# Reshaping a minibinder against TsaE

The target was TsaE from a Desulfobulbaceae bacterium, a protein that helps make the tRNA modification threonylcarbamoyladenosine. The sequence used may be only one domain of it.

Target sequence: MILSPGSAAETARLGRRLGALCRPGDVLLLAGDLGAGKTTLAGWIARGLGVPDQYHITSPSFALLHEYPGRVPFYHMDCYRLAGEEDVEAAGLTEYMEGSGVCAIEWPGRLGSLRPSDCLEIRLEAAGGEARRITLTAHGRSWQERLRQLAAGGSGPSPVQGG

The binder was an 85-residue minibinder.

Starting binder sequence: MDTEEEREKRRRLWRRIRELLREFFRRFPEPHEIRVRVDGKWYTIRFENIGLEMDIDEYNKMSKKEQSELLEKIIEKLEELLKEQ

Predicted complex (target, then binder):
């Protein structure tokens, strides 16, 4: 599913809707270049999951993992500074992907074979100014129906029609 | 060489650190900072967003033995801080 939010406000609404749809055990893979807005989107997902406003959602590139309270624990990971899956495992991050919280993982290419087979991939690309191209890919079954619900909910960017 | 046993040790040390951070923030929810000295070099570690902030690039440059020693010293410091309260 491809969405084209034209403003930061539209991207924020998408993030909050994704967070509201999250369930215990979900893994969200946040892909995109530096400056694409991965951390900002993770923050809006955290709000949709019920993380209180007092928690400032920041890049965990130096901490590898930040934990926040929400409907379930929200785990925000950044694998940018890890070389590959052995380092991810040695940093003790695998158990969070397998647990009952919600994981948002930036730079998921570093996961290698640790990548969950059932997850939501969110790819962000800048499209000029505040505009973004956001590609949502359901891996496995958990997100297939939820993406249909997201598309049918109608408050996000307009769907692309064949005519 | 990095063996499975050495990786498992670092996993346990990181798990222990995160357990201590949860206990620390449960008791003391304001931001904190500690300094740890390893091989004559100072590392500043900040406790924000229920996470441990440190220079991961510097950590990655350490040998695996040095990484474990740093994590052990962080654990010792966190345990000391919890006992003082």
């Amino acid at each position: 599913m491809i969405l084209s939010p034209g403003s930061a406000a539209e991207t924020a609404r998408l993030g909050r809707r994704l967070g509201a749809l999250c369930r215990p055990g979900d893994v969200l893979l946040l892909a995109g270049d530096l400056g694409a807005g991965k951390t900002t989107l993770a923050g809006w997902i955290a709000r949709g999951l019920g993380v209180p406003d007092q928690y400032h959602i920041t890049s965990p590139s130096f901490a590898l993992l930040h934990e926040y309270p929400g409907r379930v624990p929200f785990y925000h990971m950044d694998c940018y500074r890890l070389a590959g899956e052995e380092d991810v495992e040695a940093a003790g991050l695998t158990e969070y992907m397998e647990g009952s919280g919600v994981c948002a993982i930036e730079w998921p290419g570093r996961l290698g074979s640790l990548r969950p087979s059932d997850c939501l991939e969110i790819r962000l690309e800048a499209a000029g100014g505040e505009a973004r191209r956001i590609t949502l890919t359901a891996h496995g079954r958990s997100w297939q129906e939820r993406l249909r619900q997201l598309a049918a909910g109608g408050s996000g960017p307009s769907p692309v029609q064949g005519g | 060489m990095d063996t499975e046993e050495e990786r498992e040790k670092r996993r346990r040390l990181w798990r222990r650190i995160r357990e201590l951070l949860r206990e620390f923030f449960r008791r003391f929810p304001e931001p904190h900072e500690i300094r740890v000295r390893v091989d004559g070099k100072w590392y500043t570690i900040r406790f924000e967003n229920i996470g441990l902030e440190m220079d991961i690039d510097e950590y990655n440059k350490m040998s695996k033995k040095e990484q474990s020693e740093l994590l052990e010293k962080i654990i010792e410091k966190l345990e000391e801080l919890l006992k003082e309260q």

The site on the target combined a helical stretch from E86 to Y96, a strand from L65 to Y68, and loops containing Y55, F62, L64 and R81. It was chemically mixed: acids (E67, E86, D87, E89, E95), small alanines (A90, A91), and greasy or aromatic residues. The starting binder laid helix 1 along the acidic helix, with arginines R7, R11, R15, R18 and R22 facing it. Its N49–M54 segment met the target's strand and F62 loop, and helix 2 approached R81.

Structures were computed, and each change in binding was predicted, not measured. Each mutant below was compared with the parent, the best design so far.

## 1. R18→K + E53→Y

R18→K + E53→Y was expected to weaken binding, so the parent stayed. In the parent, R18 on helix 1 packed against the target's L65 and Y96 and hydrogen-bonded to the backbone of A91, while E53 on strand 3 hydrogen-bonded to H66. Neither new side chain could be placed reliably. Lysine keeps the positive charge but lacks arginine's broad, flat head, which may matter here.

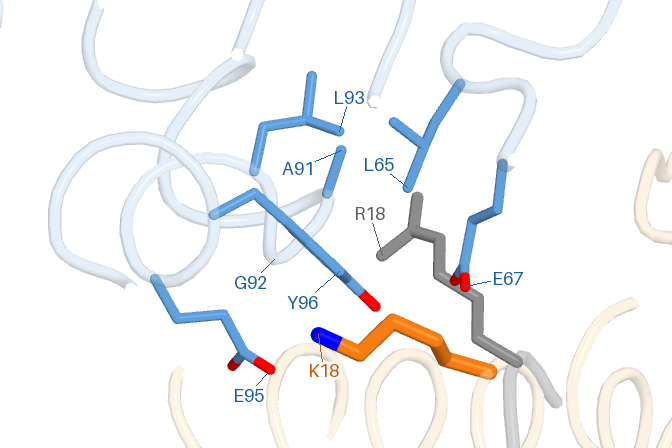
R18→K near the target's L65, E67, A91 and Y96, laid onto the earlier pose, with the old side chain gray, the new one orange and the target's residues blue. The close-ups each come from a single predicted structure, whose polar contacts are dashed; the text follows the consensus of the predictions, so the two can differ.

## 2. R18→K + I50→Q + E53→Y

Per the run, R18→K + I50→Q + E53→Y appeared to compromise binding severely, and the parent was kept. The additional site, I50, sat in a loop, packing on the target's E67 and pairing with it backbone to backbone. All three replacements lacked a trustworthy pose. The arginine's lost contacts may again have contributed, but the bundle cannot divide the blame.

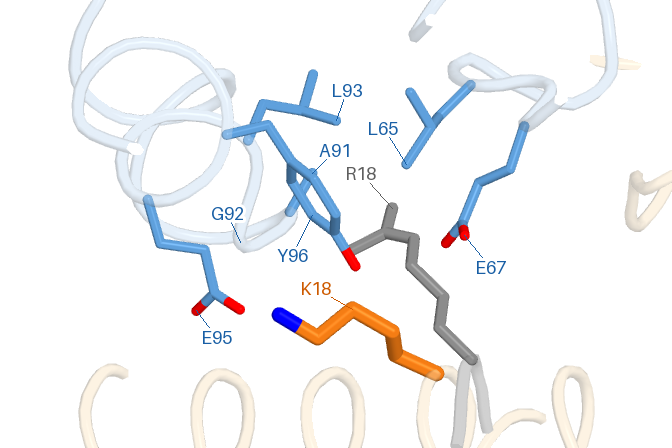
R18→K near the target's L65, E67, A91 and Y96, with the mutant laid onto the earlier pose.

## 3. I50→Q + E53→Y

I50→Q + E53→Y was predicted to make binding weaker, so neither mutation was carried forward. R18 was intact this time. At stake were I50's contacts with the target's E67 and E53's hydrogen bond to H66, and the model settled on no clear position for either new residue. Tyrosine is far bulkier than glutamate and carries no charge, so it may have fitted poorly beside H66.

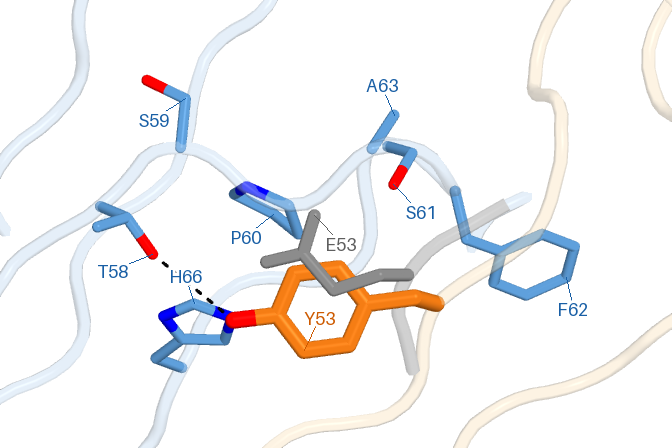
E53→Y near the target's T58, F62, A63 and H66.

## 4. R18→K

Once R18→K was introduced, the interaction between this binder and the target was predicted to weaken greatly. The parent remained. This mutant isolated the helix 1 position: the arginine had joined packing on L65 and Y96 to a hydrogen bond with A91's backbone, and the lysine had no dependable pose. Positive charge alone was apparently not enough, perhaps because lysine's single amine offers less surface and fewer hydrogen bonds.

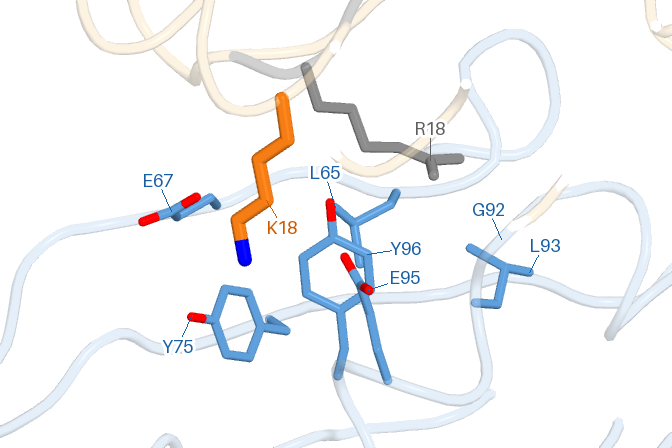
R18→K near the target's L65, E67, E95 and Y96.

## 5. D55→A

In the D55→A mutant, the interaction with the target was weakened, according to the prediction, and the parent was retained. D55 lay in the loop before helix 2 and only grazed the target's F62; alanine did the same. The differences appeared elsewhere: R7 no longer packed on E86, and N49 lost its hydrogen bond to T58. The local contacts do not explain the result.

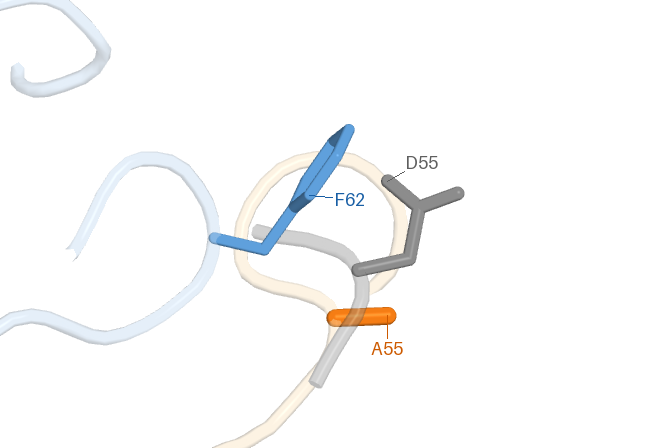
D55→A beside the target's F62.

## 6. E6→L + I50→Q + E53→Y

E6→L + I50→Q + E53→Y was expected to weaken binding, leaving the parent in place. E6, on helix 1, had made no lasting contact with the target, so its loss removed nothing visible. I50 and E53 again gave up their contacts with E67 and H66, and none of the new side chains was placed with confidence. The loss of those strand contacts may have mattered, though the three effects cannot be separated.

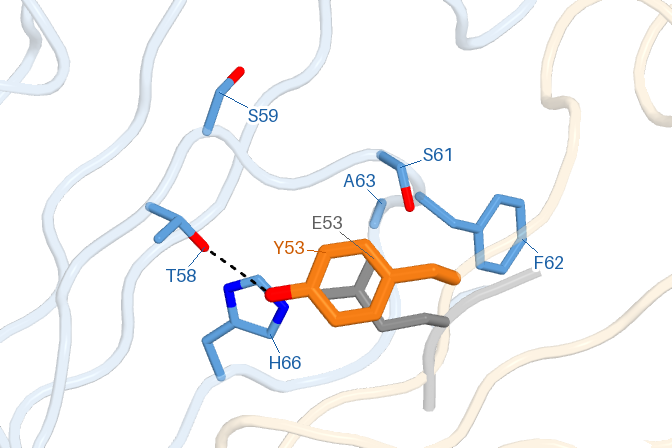
E53→Y near the target's T58, F62, A63 and H66.

## 7. R7→A + R10→K

Per the run, R7→A + R10→K appeared to compromise binding, and the parent stayed. Both residues sat on helix 1. R7 packed on the target's E86 and A90, while R10 came only marginally near A90. The model was unsure of both replacements. Alanine removes both the length and the positive charge that suit an acidic surface, a likely cost, although R10→K could have contributed.

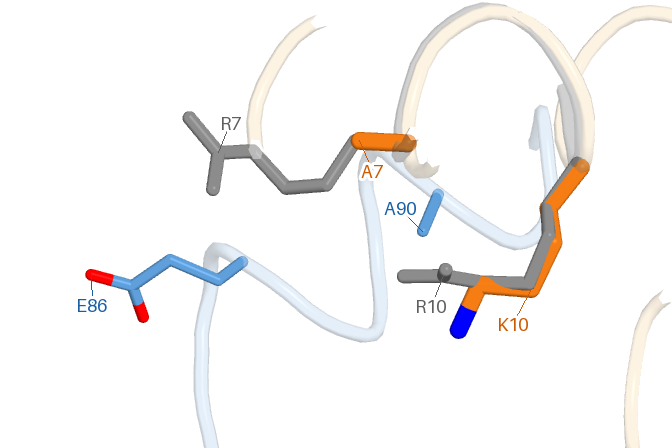
R7→A and R10→K near the target's E86 and A90.

## 8. R18→Y + I56→D + N60→R

R18→Y + I56→D + N60→R was predicted to make binding weaker, so the parent held. Y18 still packed on the target's L65 and Y96, but its hydrogen bond moved from A91's backbone to A63's. On helix 2, I56 had packed on F62, L64 and R81; D56 gained a salt bridge with R81 but lost the two greasy partners. R60 packed on R81, where N60 had hydrogen-bonded to its backbone. Placing like charges together there may have been unfavorable.

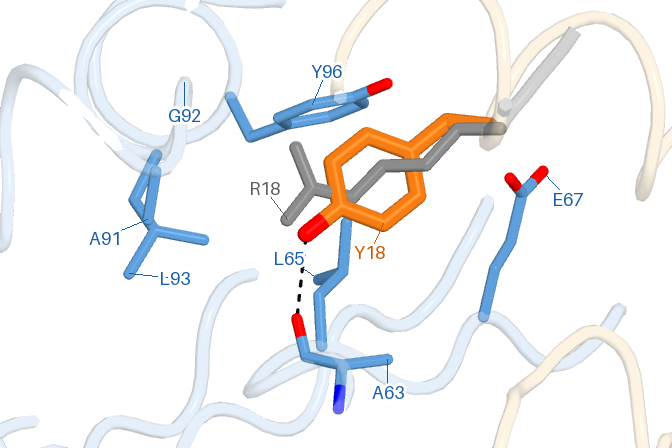
R18→Y near the target's A63, L65, A91 and Y96.

## 9. N60→L + K64→Y

Once N60→L + K64→Y was introduced, the interaction between this binder and the target was predicted to strengthen. Both mutations were carried forward in a new parent. On helix 2, N60 gave up its hydrogen bond to R81's backbone, and L60 packed on the target's D87. K64, on helix 3, had just skimmed D87; Y64 made no steady contact. W14 also gained a hydrogen bond to A90's backbone and packing on G92. Leucine's larger nonpolar surface may have helped, but the pair was not separated.

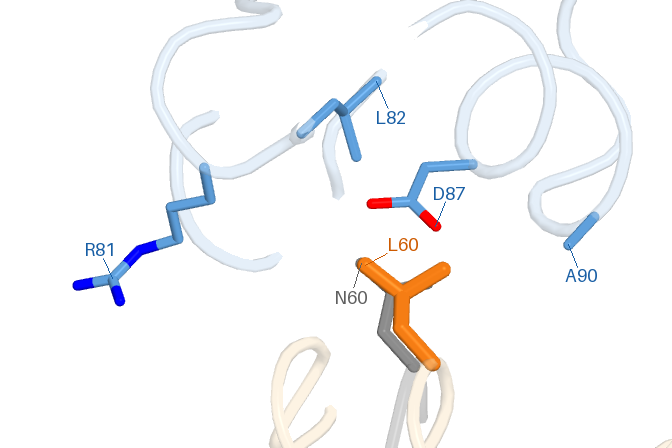
N60→L near the target's R81, L82, D87 and A90, with the old binder laid onto the new pose.

## 10. L52→V + I56→L

In the L52→V + I56→L mutant, the interaction with the target was greatly weakened, by prediction, and the new parent was kept. V52, on strand 3, stayed only peripherally near F62 and A63, as L52 had. L56 kept its packing on L64 but lost R81. Elsewhere, R18 let go of L65, and I50's backbone pairing with E67 disappeared. Valine's smaller side chain may have disturbed the strand, but these modest contact changes hardly account for so large a drop.

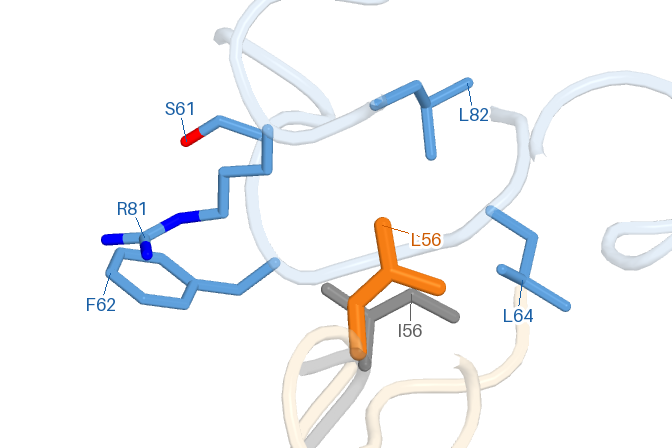
I56→L near the target's F62, L64, R81 and L82.

## 11. M54→L + I56→V

M54→L + I56→V was expected to leave binding about as it was, so the parent was not replaced. L54, in the loop before helix 2, formed a backbone-to-backbone hydrogen bond with the target's F62, which M54 had merely approached. V56 packed on F62, L64 and R81, adding F62 to the isoleucine's partners. Valine and isoleucine are similarly shaped and nonpolar, which may be why the swap was tolerated.

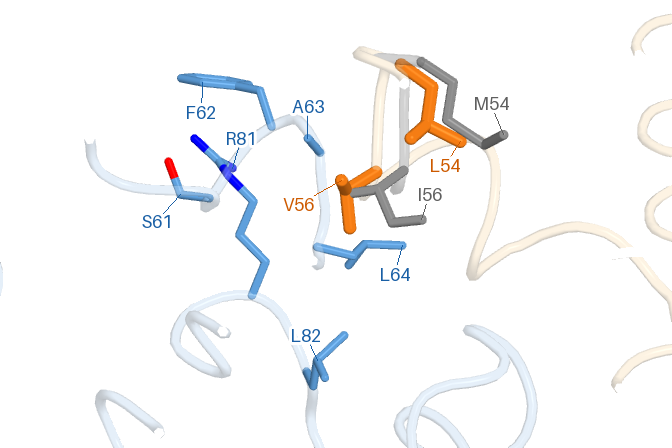
M54→L and I56→V near the target's F62, L64, R81 and L82.

## 12. R15→E

Per the run, R15→E appeared to compromise binding, and the parent stayed. R15, on helix 1, had formed a salt bridge with the target's E95. E15 instead placed one negative charge near another, and R11 also lost its salt bridge with E89. Replacing attraction with repulsion is the likely reason, and here a single mutation was tested alone.

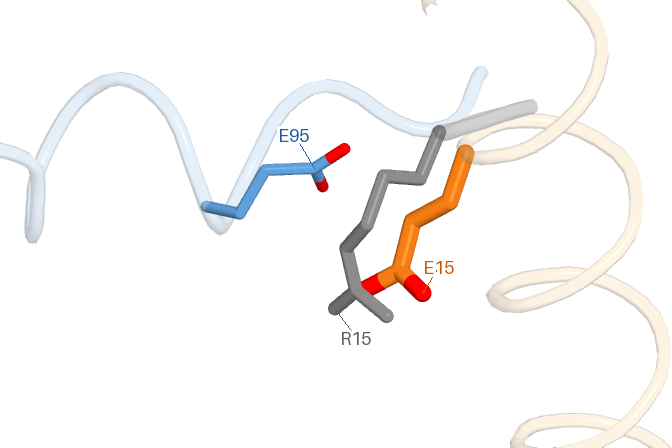
R15→E beside the target's E95.

## 13. D57→E + L60→N

D57→E + L60→N was predicted to make binding weaker, leaving the parent unchanged. E57, on helix 2, preserved the salt bridge with the target's R81, and N60 still packed on D87. R10 even gained a salt bridge with E89, while the binder's acidic D2 drew near E86 and E89. The contacts give no clear explanation; asparagine's smaller nonpolar surface may have been a disadvantage.

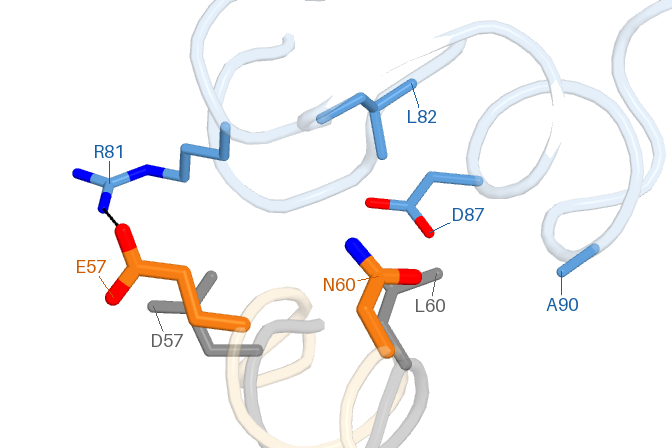
D57→E and L60→N near the target's R81, L82, D87 and A90.

## 14. R18→V + N49→I + L52→D

Once R18→V + N49→I + L52→D was introduced, the interaction between this binder and the target was predicted to weaken greatly. The parent remained. R18 had packed on L65 and Y96 and hydrogen-bonded to the backbones of A91 and G92; N49, in the loop, had packed on H66 and Y68. L52 had only brushed F62 and A63. No replacement had a reliable pose. Valine cannot supply arginine's charge or side-chain hydrogen bonds, one probable cost among three changes.

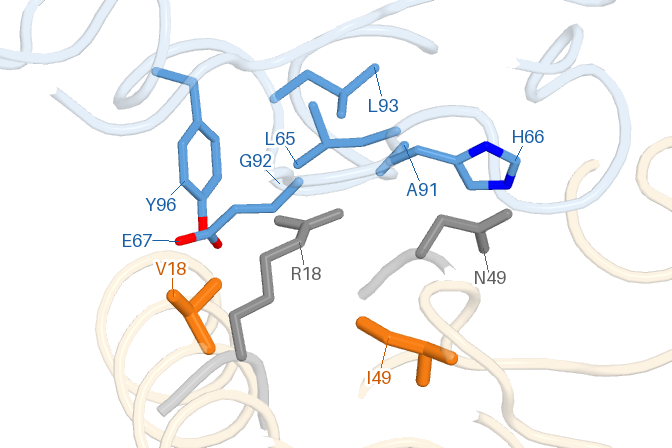
R18→V and N49→I near the target's L65, H66, A91 and Y96, with the mutant laid onto the earlier pose.

## 15. R7→I + R18→Q

In the R7→I + R18→Q mutant, the interaction with the target was weakened, the model predicted, and the parent was kept. I7 still packed on the target's E89, as R7 had. Q18 kept Y96 but lost L65 and the backbone hydrogen bonds to A91 and G92, gaining one hydrogen bond to E67. Glutamine is polar but uncharged and shorter, so it may have been a poor stand-in for arginine.

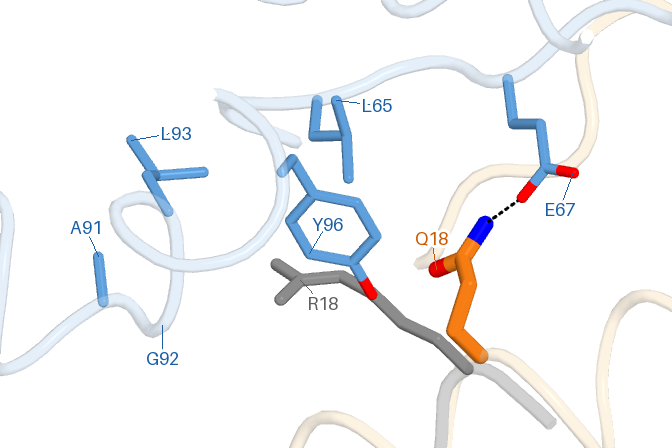
R18→Q near the target's L65, E67, A91 and Y96.

## 16. I50→Q

I50→Q was expected to improve binding, and it was carried forward. Q50 kept the loop's backbone pairing with the target's E67 and newly packed on Y55 and Y68. Nearby, E53 gained packing on A63, while F25 lost Y55 and N49 exchanged its packing for a backbone hydrogen bond to H66. Glutamine's polar side chain may suit this partly polar edge better than isoleucine. The earlier failures with I50→Q had all included E53→Y and used an older parent.

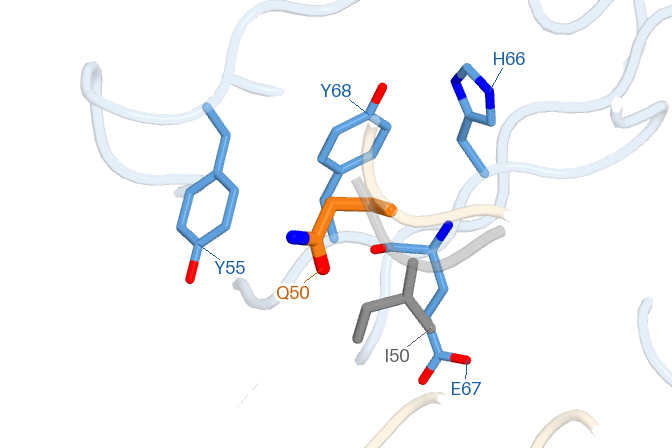
I50→Q near the target's Y55, H66, E67 and Y68.

## 17. N49→S + L52→Q

Per the run, N49→S + L52→Q appeared to compromise binding severely, so the parent with Q50 stayed. S49 lost the backbone hydrogen bond to the target's H66, and Q52 remained only loosely near A63. Q50 shifted, packing on H66 but no longer on Y55, and E53 lost A63. Polar glutamine may suit position 52 less well than leucine, though N49→S could be equally responsible.

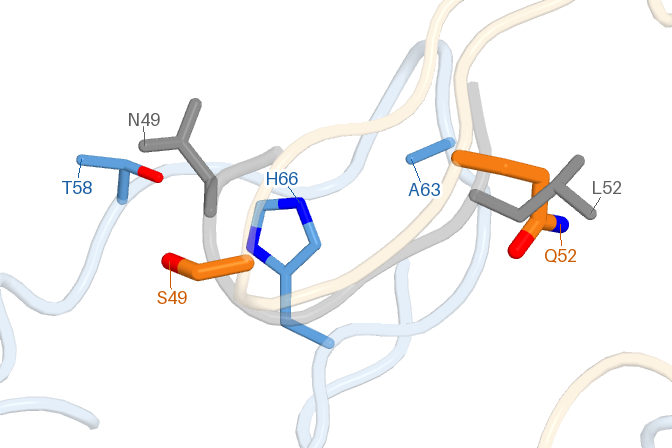
N49→S and L52→Q near the target's T58, A63 and H66.

## 18. I34→V + L52→M + Q85→N

I34→V + L52→M + Q85→N was predicted to make binding stronger, and all three mutations were adopted. Yet I34 on strand 1 and Q85 at the chain's end touched nothing steadily, before or after, and M52 merely neared A63. Methionine does keep position 52 nonpolar and long, but the contacts do not explain the gain or show which mutation mattered.

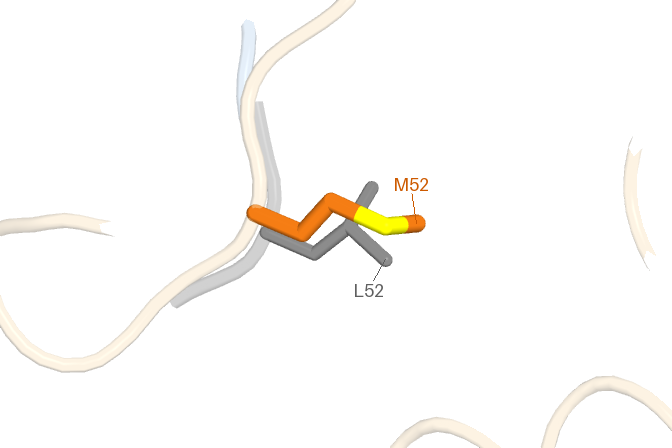
L52→M on strand 3, with no target residue close enough to be drawn.

## The final design

The overall best was this last mutant, carrying I34→V, I50→Q, L52→M, N60→L, K64→Y and Q85→N. It was predicted to bind far better than the starting design.

Final binder sequence: MDTEEEREKRRRLWRRIRELLREFFRRFPEPHEVRVRVDGKWYTIRFENQGMEMDIDEYLKMSYKEQSELLEKIIEKLEELLKEN

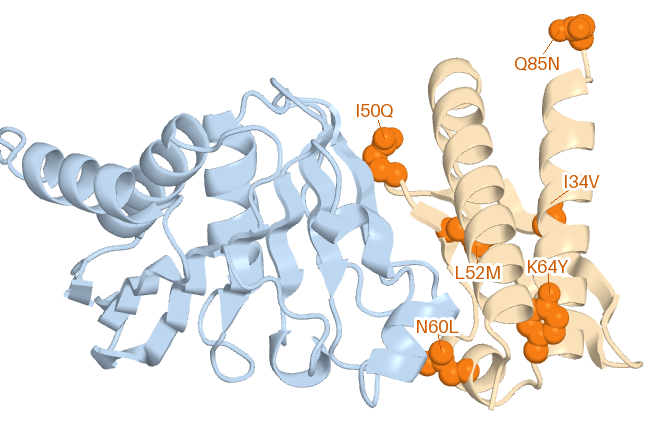
The whole final complex, with the target pale blue, the binder pale orange, and the side chains that differ from the start shown as orange spheres.

## What this target wants from a binder

The predictions favor a helix that presents arginines to the target's acidic helix. Position 18 is the clearest case: lysine alone was predicted to be far worse, and tyrosine, valine and glutamine also failed, though in combinations. Position 15 favors positive charge, since glutamate beside E95 was unfavorable. R11 and R22 form salt bridges with E89 and E67 in the final model, but were never mutated. W14 fits against A90, A91 and G92, also untested.

At the strand edge, glutamine is favored at position 50, beside Y55, E67 and Y68. Position 52 seems to prefer a long nonpolar side chain, and position 49 is best left as asparagine, though both were changed only in combinations. E53→Y is best avoided, with the same doubt.

On helix 2, leucine at 60 looks favorable near D87, and a nonpolar residue at 56 suits L64 and R81; valine was tolerated there, while aspartate and leucine came in losing combinations. D57 pairs with R81. Above all, the predictions advise against placing acids near E95 or trimming the arginine at 18.